# A nanobody against a Flavobacterium nuclear transport factor 2 family protein

Target sequence: MKIKTVCADKMILQSISESSVKGNKLSNESAAEFYKSIATIPSTMKFQEKILSYNIQIDGTMAHVWTPYEFYLNDKLSHTGVNTFTLFKEKDSWKIIYLIDTRRK

Starting nanobody, numbered sequentially like the target: EVQLLESGGGLVQPGGSLRLSCAASGRVSRLYRTAWFRQAPGKERELVSEIFLDGTIRYADSVKGRFTISRDNSKNTLYLQMNSLKPEDTAVYYCNAQELGPFGVLRYWGQGTLVTVSS

Predicted complex (target, then binder):
Amino acid sequence: MKIKTVCADKMILQSISESSVKGNKLSNESAAEFYKSIATIPSTMKFQEKILSYNIQIDGTMAHVWTPYEFYLNDKLSHTGVNTFTLFKEKDSWKIIYLIDTRRK
Amino acid sequence: EVQLLESGGGLVQPGGSLRLSCAASGRVSRLYRTAWFRQAPGKERELVSEIFLDGTIRYADSVKGRFTISRDNSKNTLYLQMNSLKPEDTAVYYCNAQELGPFGVLRYWGQGTLVTVSS
């Protein structure tokens, strides 16, 4: 799926980490904090997300997208998980308003 | 999940040296950046030094030439060699690690180790 998307100004970003020892954890991050962190990464480091599949449901100007993924760091598998996106269609473009993912081995 | 445990803090006289260690356990293969931060009483936590997966190292101006960050990947341990210590280096030193994801960074913190520099 290639939806022409941009992030909404107040997009909510969350991640779920699961641990049998410490229990499950929900983490929050602002888009600004994420972009700041990305900006500090040396240009010689590579990272890539591979989307394995898309499941899309649309109701008018709302969409929900479910994407299992693999994330690679310097060409090595770092982790897998699922992204879930909630999008809102603003005029002619879809904007992500909420994202939560899981991170697994 | 990543667990971080600092050690090596203590009381030292000005001009002395200490070596801090941070043992990392858990899913450490996902970390792209590890770092030392410190927090002095009544002050905000500040970055001291960082090392990225590709070996890139950065230091705060206040510690350049005196502190050296390093890591031993076989032991999953981050080190901070602190030389020529000054009273203003007195702080709780924290180990920090970050895991990069497609849309966010997970951040892990140790509990800290106290360094006191006084005569």

All structures and binding outcomes here were computational predictions, and none was measured.

## Loops facing the target's strands

The first variant was Gly104→Thr, in the binder's CDR3, where glycine made a backbone hydrogen bond to target Arg103. The mutation was computed to be favorable and gave the new working design. Threonine kept that bond, added another to Arg103 and packed against target Ser15 and Glu29. A small side chain with a hydroxyl probably suited this polar surface.

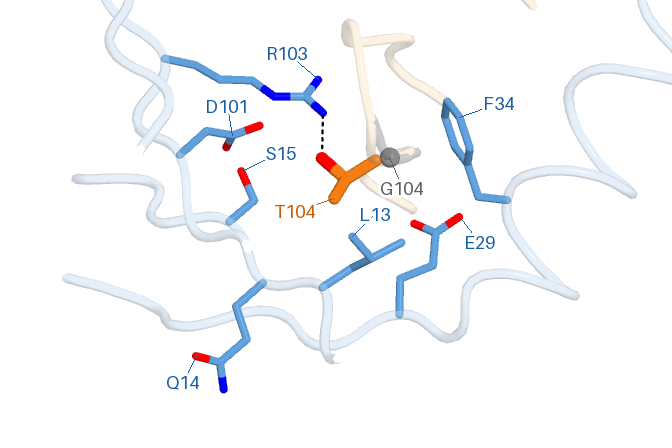
Gly104→Thr beside target Ser15, Glu29 and Arg103, with the old side chain gray, the new one orange and target residues blue. These views use one predicted model apiece and draw its polar contacts as dashes; a bond that most other predictions lack is treated as absent in the text.

Arg30→Ser/Asp54→Glu/Leu106→Ile touched each of the binder's CDRs. Arg30 had hydrogen-bonded to the backbone of target Ser78 and Arg104, Asp54 had met target Pro42, Thr44 and Met45, and Leu106 had rested on target Arg103. The variant underperformed in silico. Ser30 hardly reached the target, and although Glu54 still bonded to Thr44, binder positions 52, 53 and 54 all lost target Met45. Either loss may have outweighed Ile106's added contact with target Ser15.

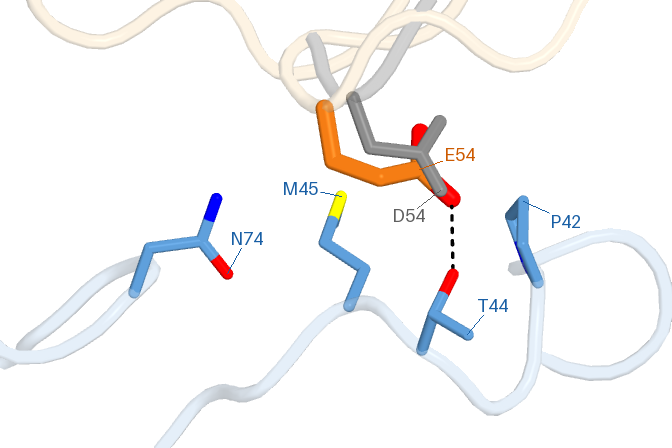
Asp54→Glu with target Pro42, Thr44 and Met45.

Leu100→Ile/Phe103→Leu/Leu106→Ile lay entirely in CDR3. Leu100 had packed against target Ile41, Phe47 and Phe71, Phe103 against target Asn83, Phe85 and Leu99, and Leu106 against target Arg103. The combination was computed to be unfavorable. Ile100 lost Ile41, Leu103 traded Asn83 for target Phe34, and Ile106 again reached target Ser15. The new shapes may have filled the hydrophobic surface less well, though no single mutation could be blamed.

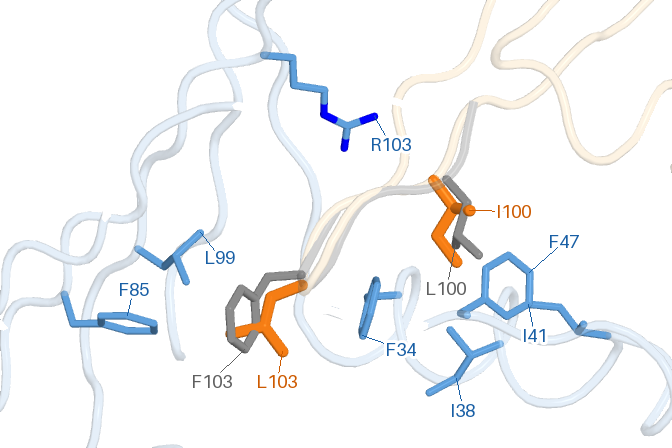
Phe103→Leu and Leu100→Ile among target Phe34, Ile41, Phe47, Phe85 and Leu99.

Val105→Ser replaced a binder side chain that lay against target Phe34. It made no appreciable difference in silico and was not carried forward. Serine gave up Phe34 and hydrogen-bonded to target Glu29 through both backbone and side chain, so the polar gain apparently balanced the lost packing.

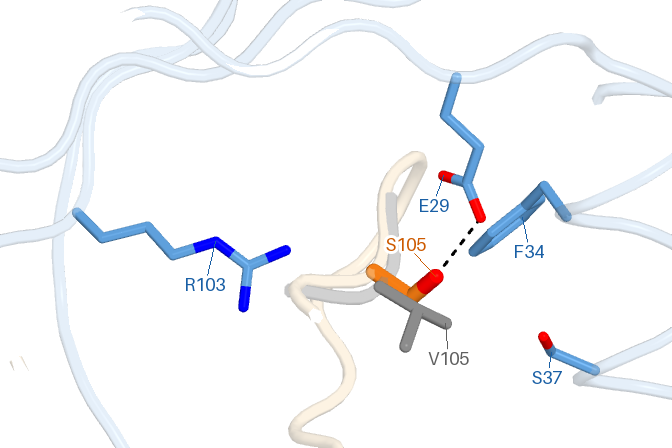
Val105→Ser near target Glu29 and Phe34.

## CDR2 and the patch around target Met45

Leu53→Ile altered a binder residue that packed on target Met45 and Leu73. The variant performed about as well in silico as the working design, which was retained. Isoleucine reached the same partners, suggesting that this spot accepted either branching pattern.

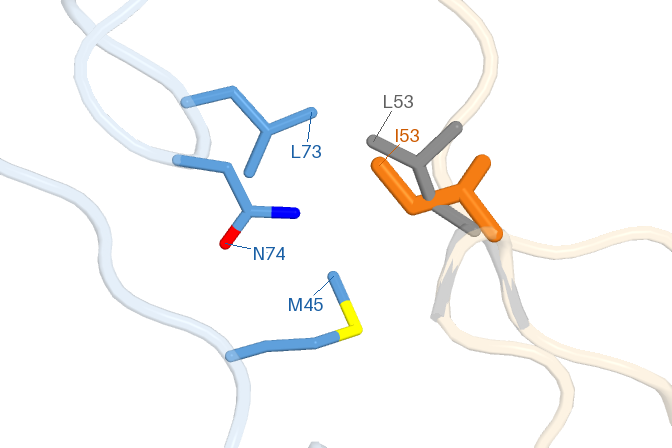
Leu53→Ile next to target Met45 and Leu73.

Next door, Phe52→Thr removed a ring that covered target Thr40, Pro42 and Met45. This was computed to be unfavorable. Threonine still touched Pro42 and Met45 but lost Thr40, which instead hydrogen-bonded to binder Arg33. Those bonds probably could not replace the broad nonpolar face of phenylalanine.

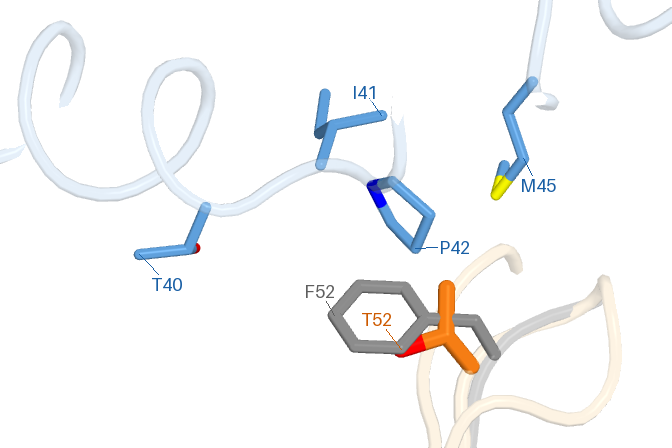
Phe52→Thr with target Thr40, Ile41, Pro42 and Met45.

## The middle of CDR3 and its surroundings

In Leu100→Met/Gly101→Arg/Leu106→Thr, the outgoing leucines had packed on target Ile41, Phe47 and Phe71 (from position 100) and target Arg103 (from 106), while Gly101 had only grazed the surface. The variant outperformed the working design in silico and took its place.

Met100 lost Ile41 but kept both aromatic partners and added target Phe34 and Ile38. Binder Arg101 formed a salt bridge with target Asp101 and hydrogen bonds to target Ser17 and the Ile16 backbone, while lying against the like-charged target Arg103. Thr106 made little contact. Both the flexible methionine and the new polar network were plausible contributors, and this variant alone could not separate them.

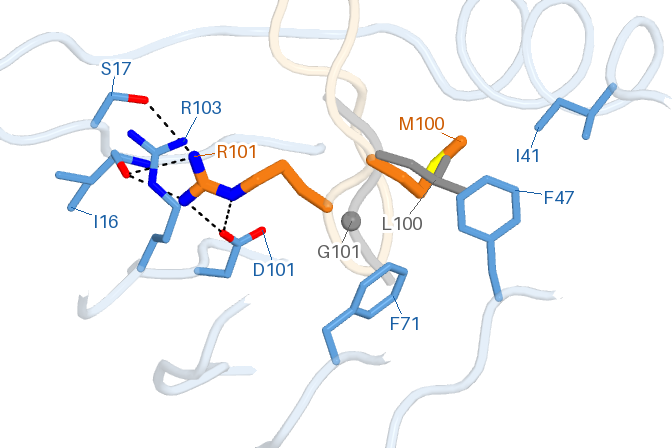
Leu100→Met and Gly101→Arg with target Ile16, Ser17, Phe47, Phe71, Asp101 and Arg103.

Phe52→Val/Phe103→Ile/Arg107→Leu came next. Binder Phe52 now packed on target Ile41, Pro42 and Met45, and Phe103 on target Leu13 and Leu99. Arg107 made a salt bridge with target Glu29 and a hydrogen bond to target Ser37. The result was computed to be strongly unfavorable, with no reliable binding pose from which to read contacts. Removing both rings and a charge pair may have weakened too many anchors at once.

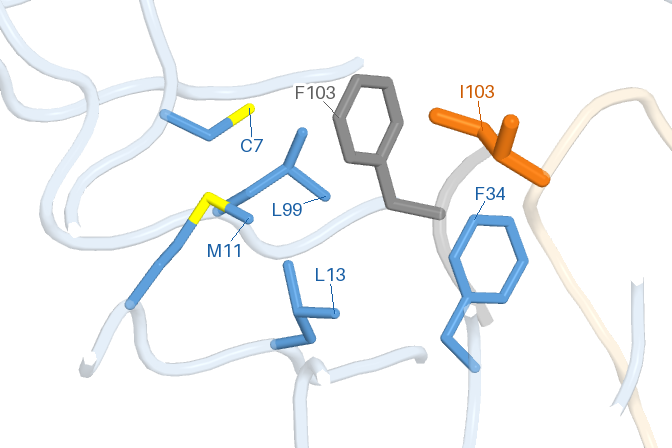
Phe103→Ile, overlaid on the working design's pose, near target Leu13, Phe34 and Leu99.

Tyr32→Leu/Glu99→Arg/Thr104→Ile spanned CDR1 and CDR3. Tyr32 had rested on target Ile41, Phe47 and Leu73, and Glu99 had formed a salt bridge with target Arg103. Thr104 by now hydrogen-bonded to target Ser15 and packed on target Leu13, Gln14 and Glu29. In silico the variant underperformed badly, and its placement on the target was uncertain. Reversing the charge opposite Arg103 was one plausible cause, alongside the lost ring and hydroxyl.

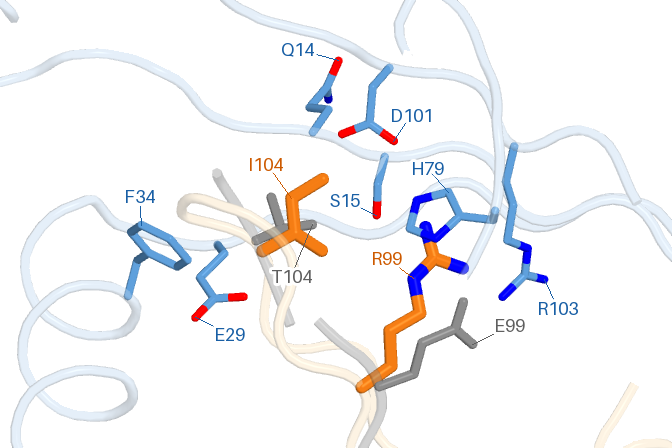
Thr104→Ile and Glu99→Arg, overlaid on the working design's pose, with target Ser15, Glu29 and Arg103.

Gln98→Ala/Thr104→Ile/Thr106→Leu changed the same Ser15-bonded threonine, together with Gln98, which had no consistent target partner, and Thr106, which only brushed target Ser15 and Ser17. It fell far below the working design in silico. Ala98 and Leu106 contributed little contact, while Ile104 lay along target Gln14, Ser15, Ser27, Asn28 and Glu29 without hydrogen bonding. A purely nonpolar group probably fitted these polar neighbors poorly, although the other mutations might have disturbed the loop.

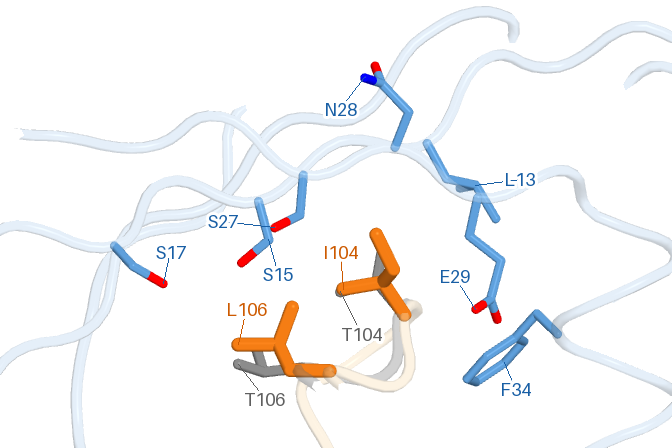
Thr104→Ile and Thr106→Leu near target Ser15, Ser17, Ser27, Asn28 and Glu29.

Pro102→Ile replaced a binder proline nestled against target Glu49, Tyr69, Asn83 and Asp101. The mutation was computed to be unfavorable. Isoleucine kept all those partners and added target Phe71, so its contacts did not explain the result. Proline's constrained backbone may have helped hold CDR3 in shape.

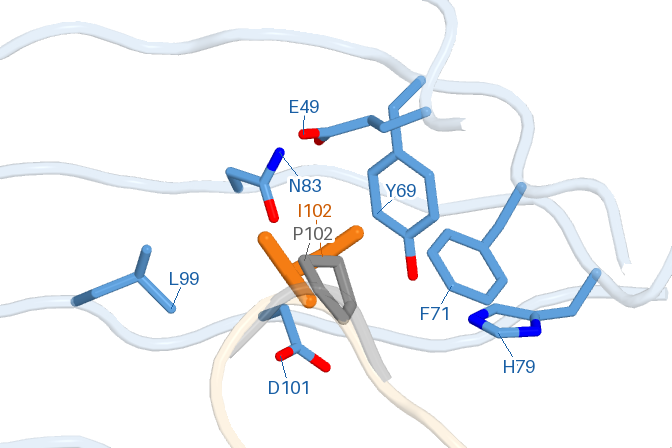
Pro102→Ile among target Glu49, Tyr69, Phe71, Asn83 and Asp101.

Arg101→Gly restored the starting residue in place of the arginine linked to target Ile16, Ser17 and Asp101. The reversion underperformed by a wide margin in silico. Glycine made only glancing contacts, and the salt bridge and hydrogen bonds disappeared. Because Met100 and Thr106 remained, this isolated the arginine as a major contributor to the working design, whose polar network evidently outweighed any repulsion from target Arg103.

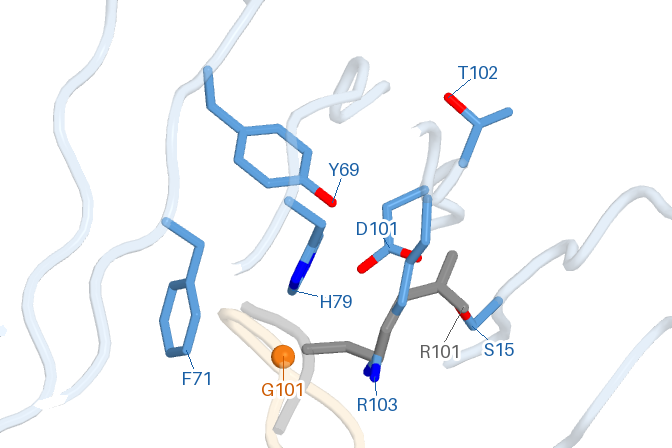
Arg101→Gly with target Ser15, His79, Asp101 and Arg103.

Ser29→Phe/Asp54→Leu/Phe103→Ala again involved every CDR. Binder Ser29 had scarcely touched target Leu73, Asp54 had hydrogen-bonded to target Thr44 beside Pro42 and Met45, and Phe103 had packed on target Leu13 and Leu99. The set was computed to be highly unfavorable, and no trustworthy complex emerged. Leucine could not supply aspartate's hydrogen bond and alanine could not fill the ring's space, but their shares of the loss remained unknown.

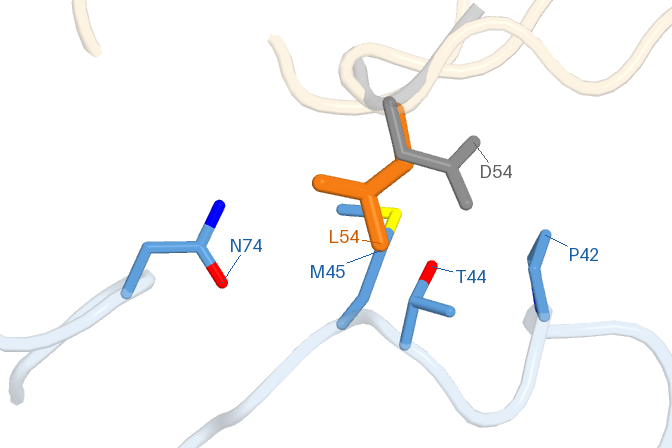
Asp54→Leu, overlaid on the working design's pose, beside target Pro42, Thr44 and Met45.

Pro102→Arg put a positive charge where the binder's proline met target Glu49, Tyr69, Asn83 and Asp101. It greatly underperformed in silico. Arginine formed a salt bridge with Glu49 and still touched Asn83, but lost Tyr69 and Asp101. As with isoleucine, giving up proline's compact, rigid ring probably cost more than a new contact returned.

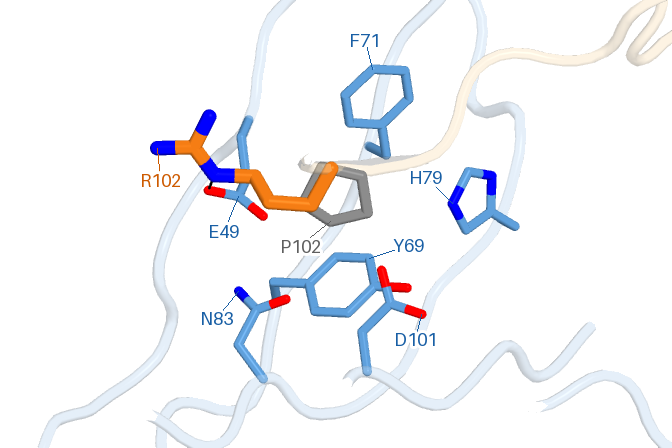
Pro102→Arg with target Glu49, Tyr69, Asn83 and Asp101.

## Contacts around the target's Phe34 helix

Arg107→Gln neutralized the binder residue that paired with target Glu29 and hydrogen-bonded to target Ser37. The change was computed to be unfavorable. Glutamine found no lasting partner, suggesting that this position needed arginine's reach, its charge or both.

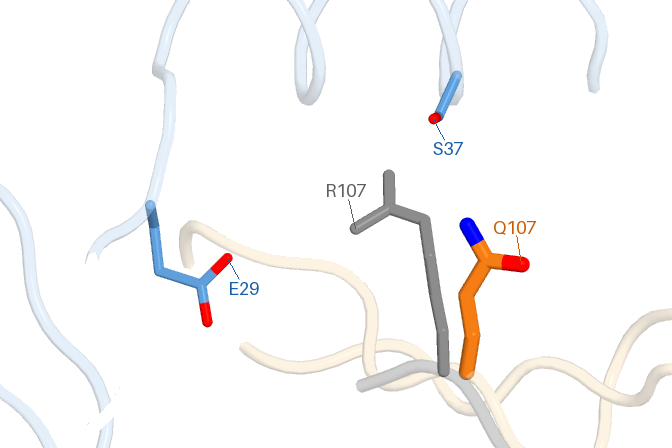
Arg107→Gln near target Glu29 and Ser37.

Phe103→Trp enlarged the binder ring lying against target Leu13 and Leu99. The computed outcome was essentially neutral, and the working design kept phenylalanine. Tryptophan retained Leu99 and reached target Cys7, Phe85 and Ile96, but lost Leu13, while binder Met100 lost target Phe34. The site seemed to have room for a larger aromatic group without rewarding it.

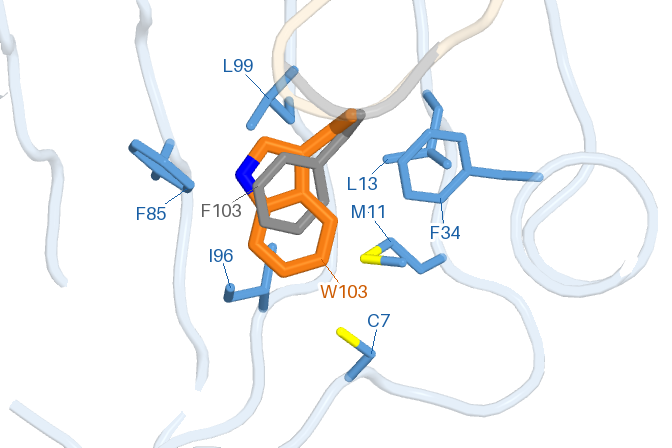
Phe103→Trp among target Cys7, Leu13, Phe85, Ile96 and Leu99.

Phe52→Glu/Asp54→Asn/Phe103→Val altered the binder's ring over target Ile41, Pro42 and Met45, its hydrogen bond to target Thr44, and its ring against target Leu13 and Leu99. The variant was computed to be very unfavorable and could not be placed with confidence. A charge on a nonpolar patch and a smaller side chain at 103 were both likely liabilities, though neither was tested alone.

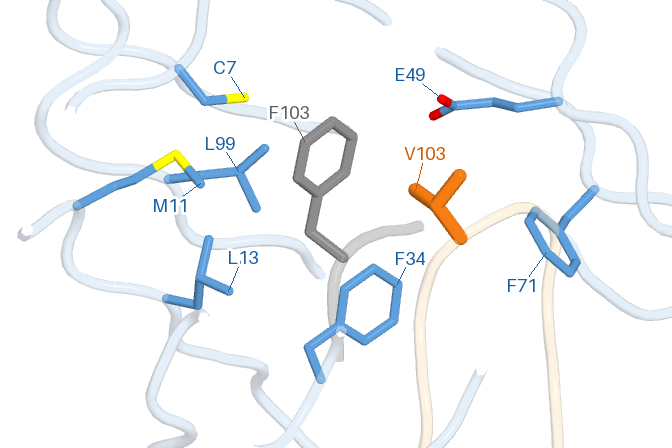
Phe103→Val, overlaid on the working design's pose, near target Leu13, Phe34 and Leu99.

## The interface as a whole

The best design carried Leu100→Met/Gly101→Arg/Gly104→Thr/Leu106→Thr. It far outperformed the starting nanobody in silico, and its interface was predicted with confidence.

Final sequence: EVQLLESGGGLVQPGGSLRLSCAASGRVSRLYRTAWFRQAPGKERELVSEIFLDGTIRYADSVKGRFTISRDNSKNTLYLQMNSLKPEDTAVYYCNAQEMRPFTVTRYWGQGTLVTVSS

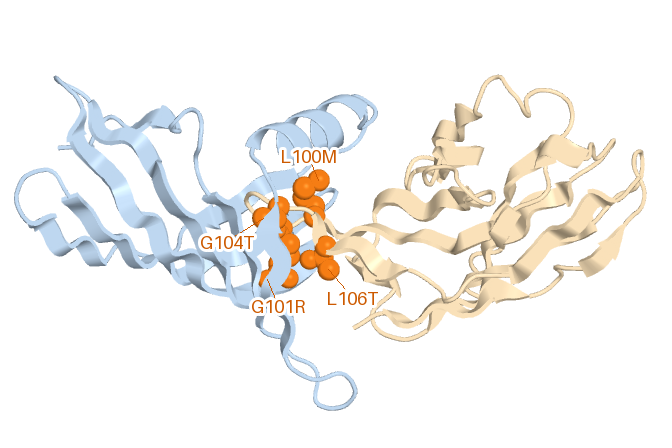
The final complex, with the target pale blue, the binder pale orange and side chains that differ from the start as orange spheres.

The predictions favored a CDR3 that matched the target's polar strand surface. The clearest cases were binder Arg101, reaching target Asp101, Ser17 and Ile16, and the small hydroxyl-bearing Thr104 beside target Ser15. They also favored proline at binder position 102 and Arg107 opposite target Glu29.

On the hydrophobic patches, the predictions favored phenylalanine at binder position 52, over target Ile41, Pro42 and Met45, and accepted phenylalanine or tryptophan at 103, against target Leu99. Binder Met100 in the target's aromatic cluster, Tyr32 on target Phe47, Asp54 at target Thr44 and Glu99 opposite target Arg103 also carried modelled contacts, but were changed only in combinations. Binder position 53 tolerated isoleucine, and 105 tolerated serine.

The predictions argued against removing the binder's arginines at 101 and 107, shrinking Phe52, or replacing Pro102, even when the replacement offered a new contact. With less certainty, since other mutations came along, they also disfavored a small side chain at 103, a nonpolar one at 104 and a positive charge at 99.